Sequence Changes in a Nanobody Directed at an SMI1/KNR4 Family Protein

The target is an SMI1/KNR4 family protein from Lysobacter, and the binder is a nanobody whose residues are numbered sequentially along the chain shown.

Target sequence: MGFKEDLLQTGLVVEQEIEGCSQEEVDALAKSIGRPLPKAYVEFLLAMGRKAGDFMAGTDTFWRHLSWLQKTAERLVAERSAAPLPESAFVFYMHQGYEFGYFLLDEGDDPPVYQFVTMKARSERVTDSLTGYFNEMLKLFRE

Starting nanobody sequence: DVQLQASGGGSVQAGGSLRLSCVASQNLFLFYIMGWYRQVPGSQRERVALIYDDTTRYAGSVEGRFTISRDNAKNSIYLQMNNLKPEDSAVYYCRALGRSSYWGQGTQVTVSS

Predicted complex (target, then binder):
């Protein structure tokens, strides 16, 4: 089952509250970064990249947020005097100035997720795969 | 270890008001999303209201009647519930999401006709 179907099965979101990005938008994003996106992330974007009801509410992870996440994450790392993110990092969510998550564009189609926590000034690997990350978020949403 | 203590439930007639409180054992700065949920026995827990930074969101069934707020000095969030209806009767839970998800103990709200 795909991300959208799993979200609908929670009973907490109705289909009209879910909106994916178009294929054209996803292709333009990949072109702008000059590298292919992981298939798992493309699936997320196509399924619910614009909105998903209350799922992941309060997290800057949707299409309208993506344009500023990379620069903001770079600034947060620098402000904490932490090691720079790898050049292949793609930041896909942020919670204000407290934390952000990223995957590496060179780690396959379902890459591990890393989380930078500003108070710790370091990154940690939080899931072994992007689908695992979203499944954990869905589990928390359902609770 | 984070503890959340919810209070302020009780019995009220339809059309009445109640104010729920949730006190965290830690500074609210540690939590990125806080909210109120409710559950009627035999049903899934329903999200009622969220607050993150200065943004608030509400379930459609309570919008215009309920207000979530935050007091960082008291490590507390609140739910002001106005114009209560029998269908608002439930156990209400506060939740804080930081590095982990934390839930308070429930507080019962009962609205009689």
């Amino acid at each position: 089952m795909g991300f959208k179907e799993d979200l609908l099965q929670t009973g907490l979101v109705v289909e009209q509250e879910i909106e994916g990005c178009s294929q054209e938008e996803v292709d333009a994003l990949a072109k702008s970064i000059g590298r292919p996106l992981p298939k798992a992330y493309v699936e997320f974007l196509l399924a619910m990249g614009r909105k998903a009801g209350d799922f992941m509410a309060g997290t800057d992870t949707f299409w309208r947020h993506l344009s500023w996440l990379q620069k903001t994450a770079e600034r947060l790392v620098a402000e904490r005097s932490a090691a720079p993110l790898p050049e292949s990092a793609f930041v896909f969510y942020m919670h204000q100035g407290y934390e952000f998550g990223y995957f590496l564009l060179d780690e396959g189609d379902d890459p591990p997720v890393y989380q930078f926590v500003t108070m710790k000034a370091r990154s940690e690997r939080v899931t072994d795969s992007l689908t695992g990350y979203f499944n954990e978020m869905l589990k928390l949403f359902r609770e | 270890d984070v503890q959340l203590q919810a209070s302020g439930g009780g019995s009220v007639q339809a059309g009445g008001s109640l104010r729920l409180s949730c006190v965290a054992s830690q500074n609210l700065f540690l939590f990125y999303i806080m909210g109120w949920y409710r559950q009627v026995p035999g049903s899934q827990r329903e999200r009622v209201a969220l607050i993150y930074d200065d943004t608030t969101r509400y379930a459609g069934s309570v919008e215009g009647r309920f207000t979530i707020s935050r007091d960082n000095a008291k490590n507390s969030i609140y739910l002001q519930m106005n114009n209560l209806k029998p269908e608002d009767s439930a156990v209400y839970y506060c939740r804080a999401l930081g590095r982990s998800s934390y839930w308070g103990q429930g507080t019962q709200v009962t609205v009689s006709s």

The structures and the changes in binding described here are all computed by a model that judges predicted interfaces; none has been measured.

1. The first step replaces Leu50 with Asp in the second binding loop (CDR2), and the variant's predicted affinity is decreased relative to the working design, here the starting nanobody. The model settles on no reliable placement for either version, so no contact can be cited for the loss. One inference is that a charged side chain suits this position less well than a greasy one. Leu50 is retained.

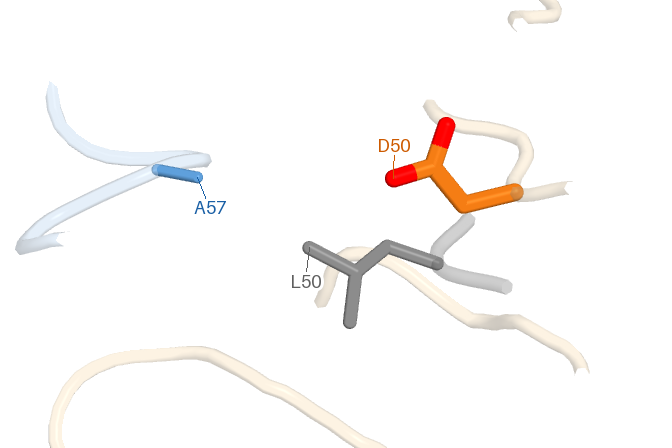
Close-up of Leu50 to Asp, with the old side chain in gray, the new one in orange and the target's Ala57 in blue. In every panel, a dashed line is a polar contact in that particular model; the description keeps to bonds found in a majority of the models.

2. The second step places Ser100 to Arg in the third binding loop (CDR3). As long as this mutation is included, the binder is predicted to outbind the working design. Ser100 has no reliable placement beforehand; Arg100 lightly grazes the target's Leu140, which lies in a helix. Arginine is much longer than serine and may simply reach further, though so slight a contact explains little of the gain. Arg100 is carried forward.

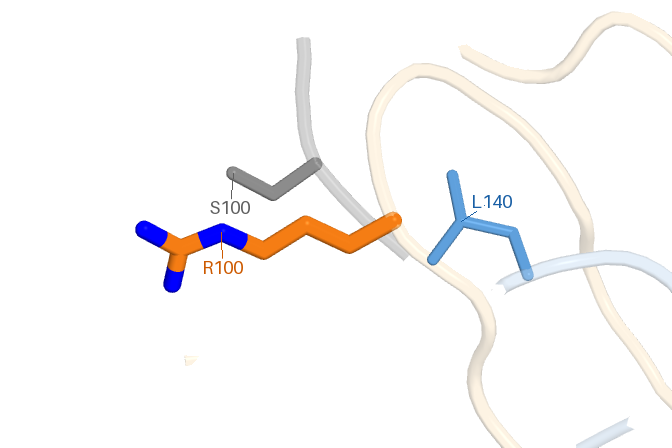
Close-up of Ser100 to Arg, drawn with the target's Leu140.

3. The third step is Phe31 to Tyr in the first binding loop (CDR1); with the working design as reference, the predicted result is worse. In the working design, the backbone of Phe31 hydrogen-bonds to the target's His95, a residue in a strand. With Tyr31 the model no longer gives a dependable placement. The two side chains differ only by a hydroxyl group, so the added polarity may be unwelcome here, but the contacts do not show why. Phe31 stays.

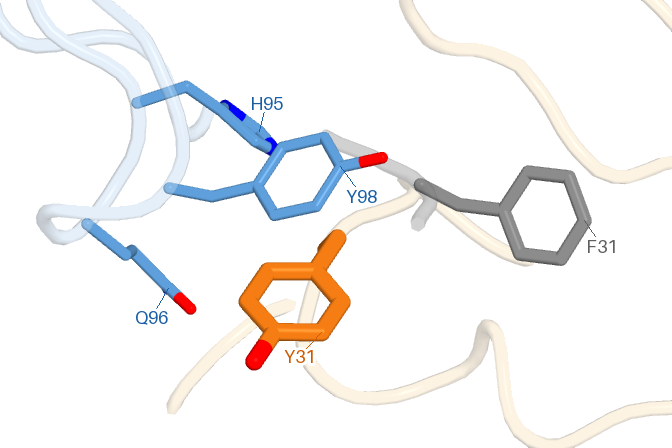
Close-up of Phe31 to Tyr, drawn with the target's His95, Gln96 and Tyr98.

4. The fourth step returns to CDR2 with Leu50 to Asn. The binder carrying it is expected to bind the target less avidly than the working design. Leu50 lies against the target's Asp54, in a loop, whereas Asn50 has no trustworthy placement. Asparagine is polar where leucine is greasy, and the loss of nonpolar packing is a plausible cause, one that would also fit the earlier Asp variant. Leu50 stays.

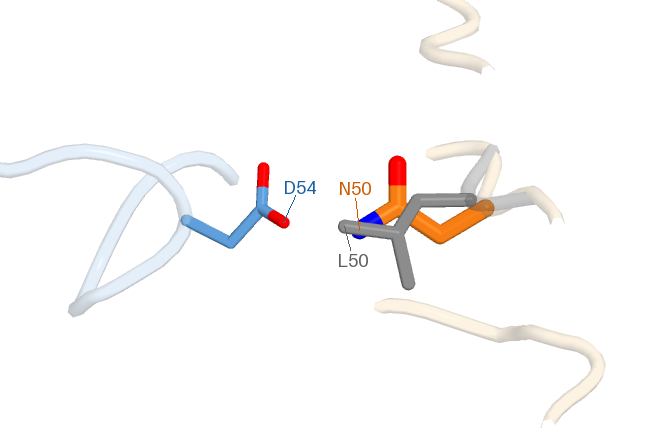
Close-up of Leu50 to Asn, with the variant laid onto the earlier design's pose and the target's Asp54 drawn.

5. The fifth step combines Tyr58 to Leu in CDR2 with Leu97 to Val and Arg99 to Tyr in CDR3. Compared with the working design, the set is predicted to reduce affinity for the target by a large margin. Tyr58 has no lasting contact to lose. Leu97 rests on the target's Leu140, and Arg99 both hydrogen-bonds to and lies against the target's Gln115. None of the three replacements is placed reliably. Tyrosine lacks arginine's positive charge and valine is smaller than leucine, but the blame cannot be divided among the mutations. All three are dropped.

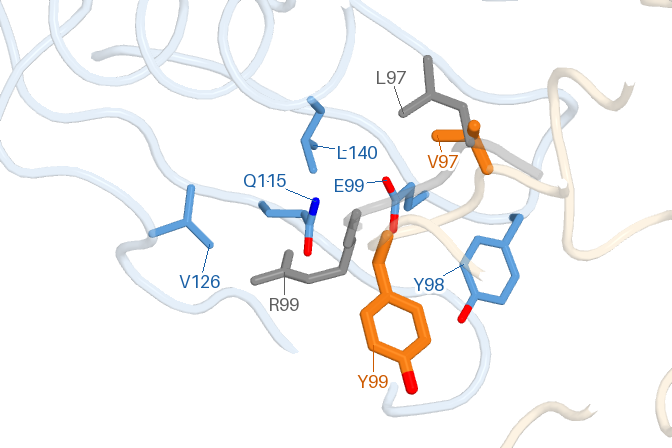
Close-up of Arg99 to Tyr and Leu97 to Val, drawn with the target's Tyr98, Glu99, Gln115, Val126 and Leu140.

6. The sixth step joins Phe29 to His and Ile33 to Pro, both in CDR1, with Ser101 to Arg in CDR3. This variant's predicted affinity is greatly decreased relative to the working design. Beforehand, Phe29 stacks against the target's Tyr98, Ile33 skims the target's Gly58, and Ser101 makes slight contact with the target's Leu140 and Glu143. The model is unsure of all three new residues. Proline stiffens a backbone, which might disturb CDR1, but this set cannot show which mutation does the harm. None is kept.

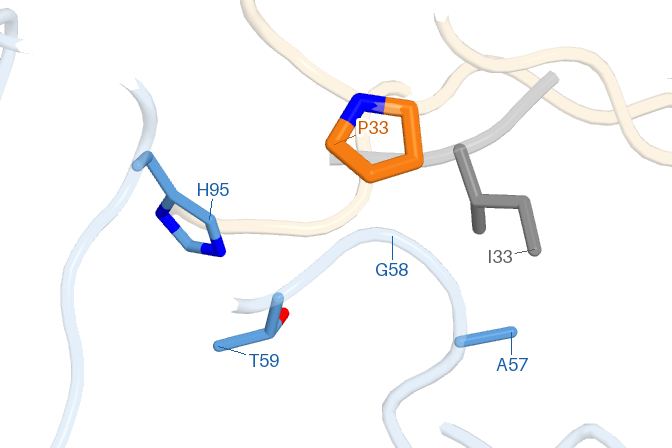
Close-up of Ile33 to Pro, drawn with the target's Ala57, Gly58, Thr59 and His95.

7. The seventh step is Arg95 to Ile in CDR3. As long as it is included, the binder is predicted to underperform the working design, and by a wide gap. The side chain of Arg95 hydrogen-bonds to the backbone of the target's Leu140. Ile95 is not placed with confidence, and an isoleucine side chain cannot form a hydrogen bond at all, which probably accounts for part of the loss. Arg95 stays.

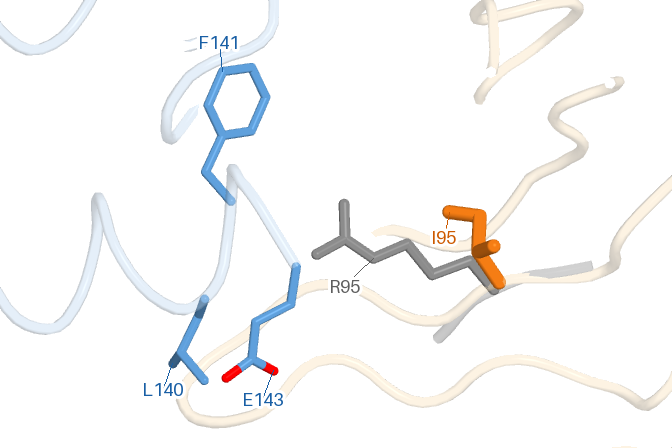
Close-up of Arg95 to Ile, with the variant laid onto the earlier design's pose and the target's Leu140, Phe141 and Glu143 drawn.

8. The eighth step is Leu97 to Tyr, also in CDR3; measured against the working design, the predicted result is far worse. Leu97 sits against the target's Leu140, a match of two greasy side chains. Tyr97 has no dependable placement. Tyrosine is bulkier and carries a polar hydroxyl, so it may not fit the space that leucine fills. Leu97 stays.

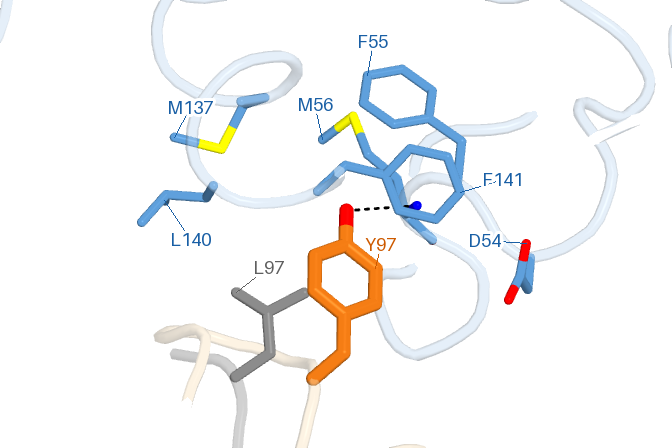
Close-up of Leu97 to Tyr, drawn with the target's Asp54, Phe55, Met56, Met137, Leu140 and Phe141.

9. The ninth step is Asp53 to Gln in CDR2. The binder with this mutation should, by prediction, bind the target far less avidly than the working design. Asp53 hydrogen-bonds to the target's Gln96, in a loop; Gln53 is left without a reliable placement. Glutamine can still form hydrogen bonds, so losing that ability cannot be the explanation. Its extra length or its lack of negative charge may matter instead. Asp53 stays.

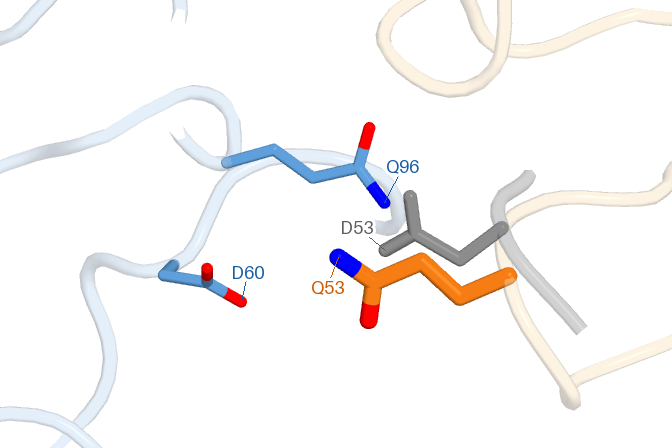
Close-up of Asp53 to Gln, drawn with the target's Asp60 and Gln96.

10. The tenth step is Arg95 to Glu in CDR3. Compared with the working design, it is predicted to reduce affinity for the target severely. The hydrogen bond from the Arg95 side chain to the backbone of the target's Leu140 is again at stake, and Glu95 has no secure placement. Glutamate, like isoleucine, lacks arginine's positive charge, and its negative charge may also be repelled by the target's nearby Glu143. Arg95 stays.

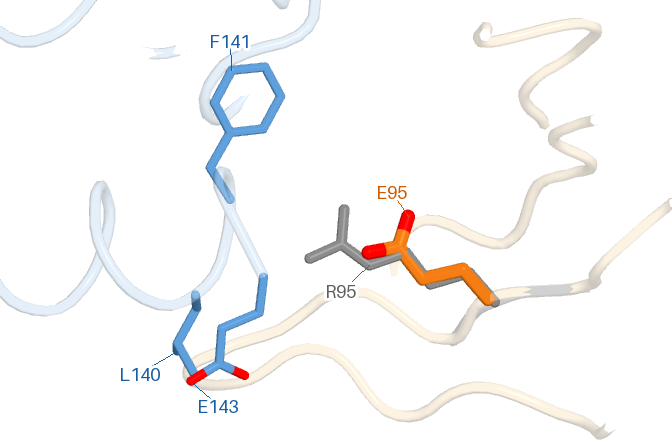
Close-up of Arg95 to Glu, with the variant laid onto the earlier design's pose and the target's Leu140, Phe141 and Glu143 drawn.

11. The eleventh step is Ile33 to Asp in CDR1, and the variant's predicted affinity is much decreased relative to the working design. Ile33 makes only a glancing contact with the target's Gly58, and Asp33 is not placed reliably. The loop that holds Gly58 also contains the target's Asp54, so a second negative charge may be poorly tolerated here. Ile33 stays.

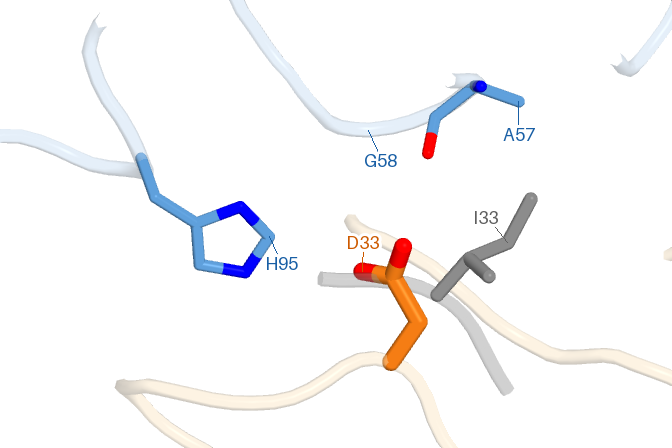
Close-up of Ile33 to Asp, drawn with the target's Ala57, Gly58 and His95.

12. The twelfth step is Phe29 to Tyr in CDR1. As long as it is included, the binder is predicted to fall behind the working design. Phe29 stacks on the target's Tyr98, while Tyr29 is given no dependable placement. The aromatic ring is kept and only a hydroxyl is added, so that polar group may be what fits badly, though the contacts do not settle it. Phe29 stays.

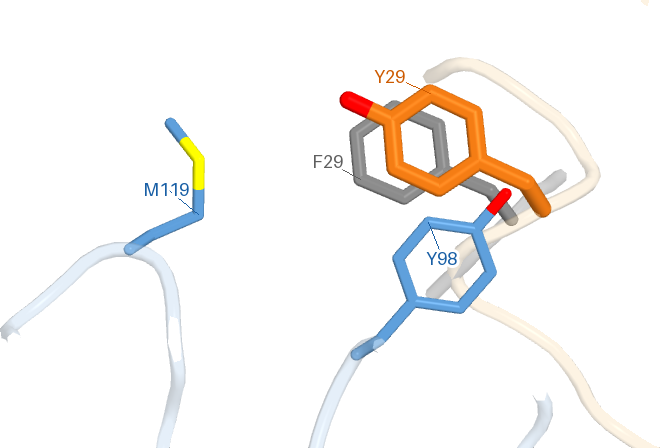
Close-up of Phe29 to Tyr, drawn with the target's Tyr98 and Met119.

13. The thirteenth step is Ile33 to Tyr in CDR1; against the working design as reference, the predicted result is far better. Where Ile33 only skims the target's Gly58, the side chain of Tyr33 hydrogen-bonds to the backbone of the target's Asp54, Met56 and Ala57. Nearby, Leu30 now rests on the target's Tyr98, and Tyr32 on the target's Thr59 and Met137. In exchange, Arg47 loses a salt bridge with the target's Asp54, and Trp103 its contact with the target's Glu143. Tyrosine is neutral and can hydrogen-bond, which probably suits a loop offering backbone polar groups. Tyr33 is carried forward.

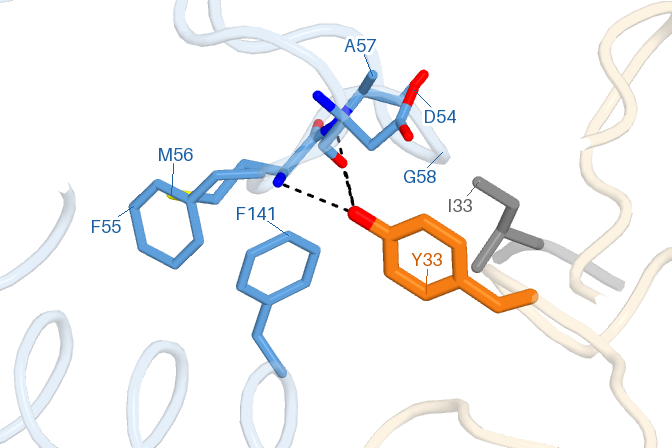
Close-up of Ile33 to Tyr, drawn with the target's Asp54, Phe55, Met56, Ala57, Gly58 and Phe141.

14. The fourteenth step is Phe31 to Ser in CDR1. The binder with it is expected to bind the target far less avidly than the working design. Phe31's backbone hydrogen bond to the target's His95 gives way to faint touches on the target's Gly58, His95 and Gln96. Phe29 also loses its backbone hydrogen bond to His95, Leu30 leaves the target's Tyr98, and Tyr32 leaves Gly58; a new contact between Tyr33 and the target's Phe141 does not compensate. Serine is small and polar, and probably cannot replace the bulk of phenylalanine. Phe31 stays.

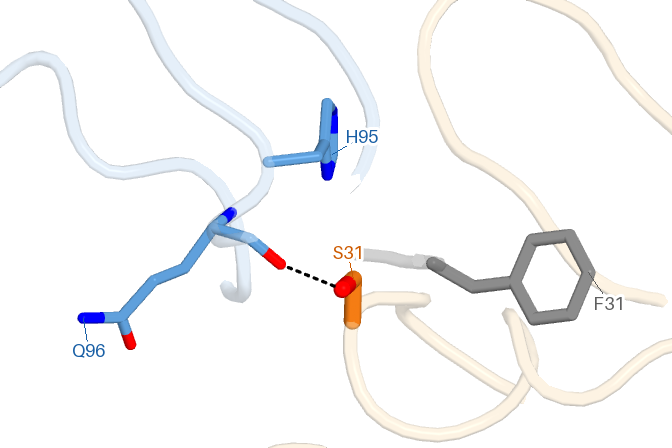
Close-up of Phe31 to Ser, with the old binder laid onto the new pose and the target's His95 and Gln96 drawn.

15. The fifteenth step combines Phe29 to Gly in CDR1, Tyr58 to Leu in CDR2 and Gly98 to Asp in CDR3. Compared with the working design, the set is predicted to enhance affinity for the target. Gly29 gives up the stacking on the target's Tyr98 but keeps the backbone hydrogen bond to His95. Residue 58 has no lasting contact before or after, and Asp98 lightly meets the target's Met137 and Leu140. Elsewhere, Asn27 gains a hydrogen bond to Tyr98 and Tyr33 settles against Gly58, while Arg99 loses its contacts with the target's Gln115. Glycine's small size may make room for Asn27, but the gain belongs to the set as a whole. All three are carried forward.

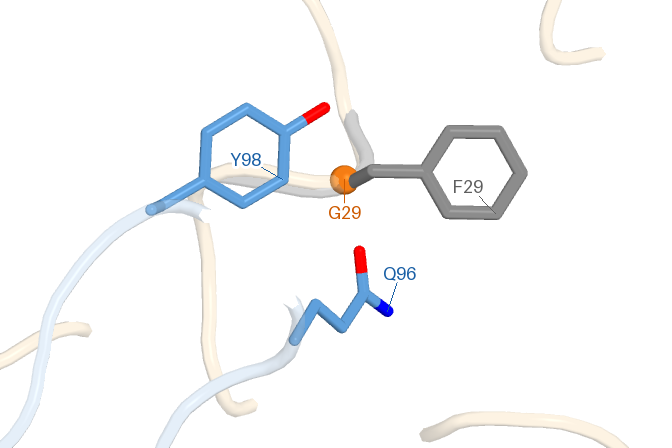
Close-up of Phe29 to Gly, drawn with the target's Gln96 and Tyr98.

16. The sixteenth step combines Gly29 to Phe and Met34 to Ile, in CDR1, with Leu97 to Val in CDR3. This variant's predicted affinity is decreased relative to the working design. Phe29 recovers its stacking on the target's Tyr98 and keeps the backbone hydrogen bond to His95; Val97 still rests on the target's Leu140; residue 34 has no lasting contact in either form. However, Asn27 loses its hydrogen bond to Tyr98, and Tyr32 and Tyr33 both leave Gly58. The larger Phe29 may crowd Asn27, but no single mutation can be held responsible. None is kept.

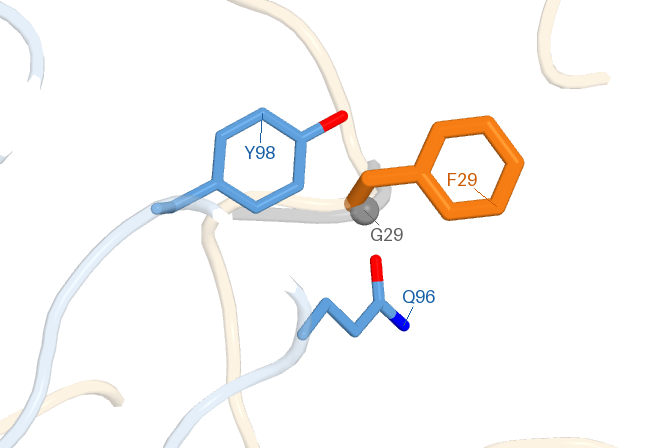
Close-up of Gly29 to Phe, drawn with the target's Gln96 and Tyr98.

The best design overall is therefore the one from the fifteenth step, predicted to bind far better than the starting nanobody. It carries Gly29, Tyr33, Leu58, Asp98 and Arg100, and the model is confident of its interface.

Final nanobody sequence: DVQLQASGGGSVQAGGSLRLSCVASQNLGLFYYMGWYRQVPGSQRERVALIYDDTTRLAGSVEGRFTISRDNAKNSIYLQMNNLKPEDSAVYYCRALDRRSYWGQGTQVTVSS

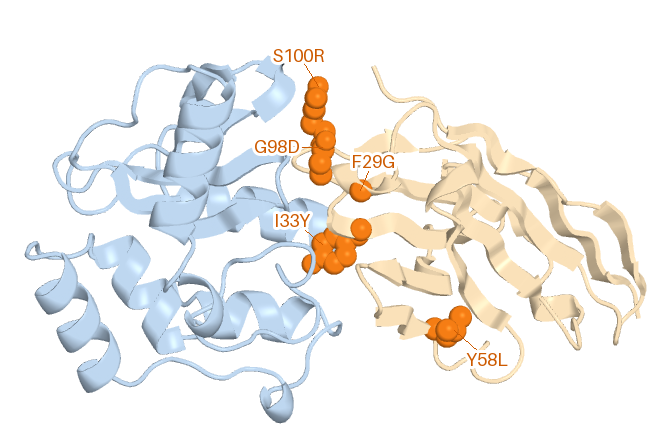
The whole final complex, with the target in pale blue, the binder in pale orange and the side chains that differ from the start as orange spheres.

What the predictions favor in a binder for this target begins with CDR1. Position 33 calls for a neutral side chain that can hydrogen-bond to the backbone of the target's loop at Asp54 to Ala57: tyrosine does so, isoleucine is far weaker, and aspartate is worse still. Position 31 favors phenylalanine over tyrosine or serine. At position 29, tyrosine does worse than phenylalanine; glycine appears in the best design, but its own share of the gain is unresolved.

In CDR2, position 50 favors a greasy leucine beside the target's Asp54, not aspartate or asparagine. Arg57 forms a salt bridge with the same Asp54 in the final model, though it was never varied. Aspartate is preferred to glutamine at position 53, a result obtained before Tyr33 was in place.

In CDR3, position 95 needs a positively charged arginine, which reaches the backbone of the target's Leu140 and, in the final model, the acidic Glu143. Position 97 favors leucine against Leu140 and rejects tyrosine; valine was tried only within losing sets, so its effect is open. Arginine is favored over serine at position 100. The predictions thus warn against removing or reversing the charge at 95, adding negative charge at 33 or 50, and forcing bulk in at 97.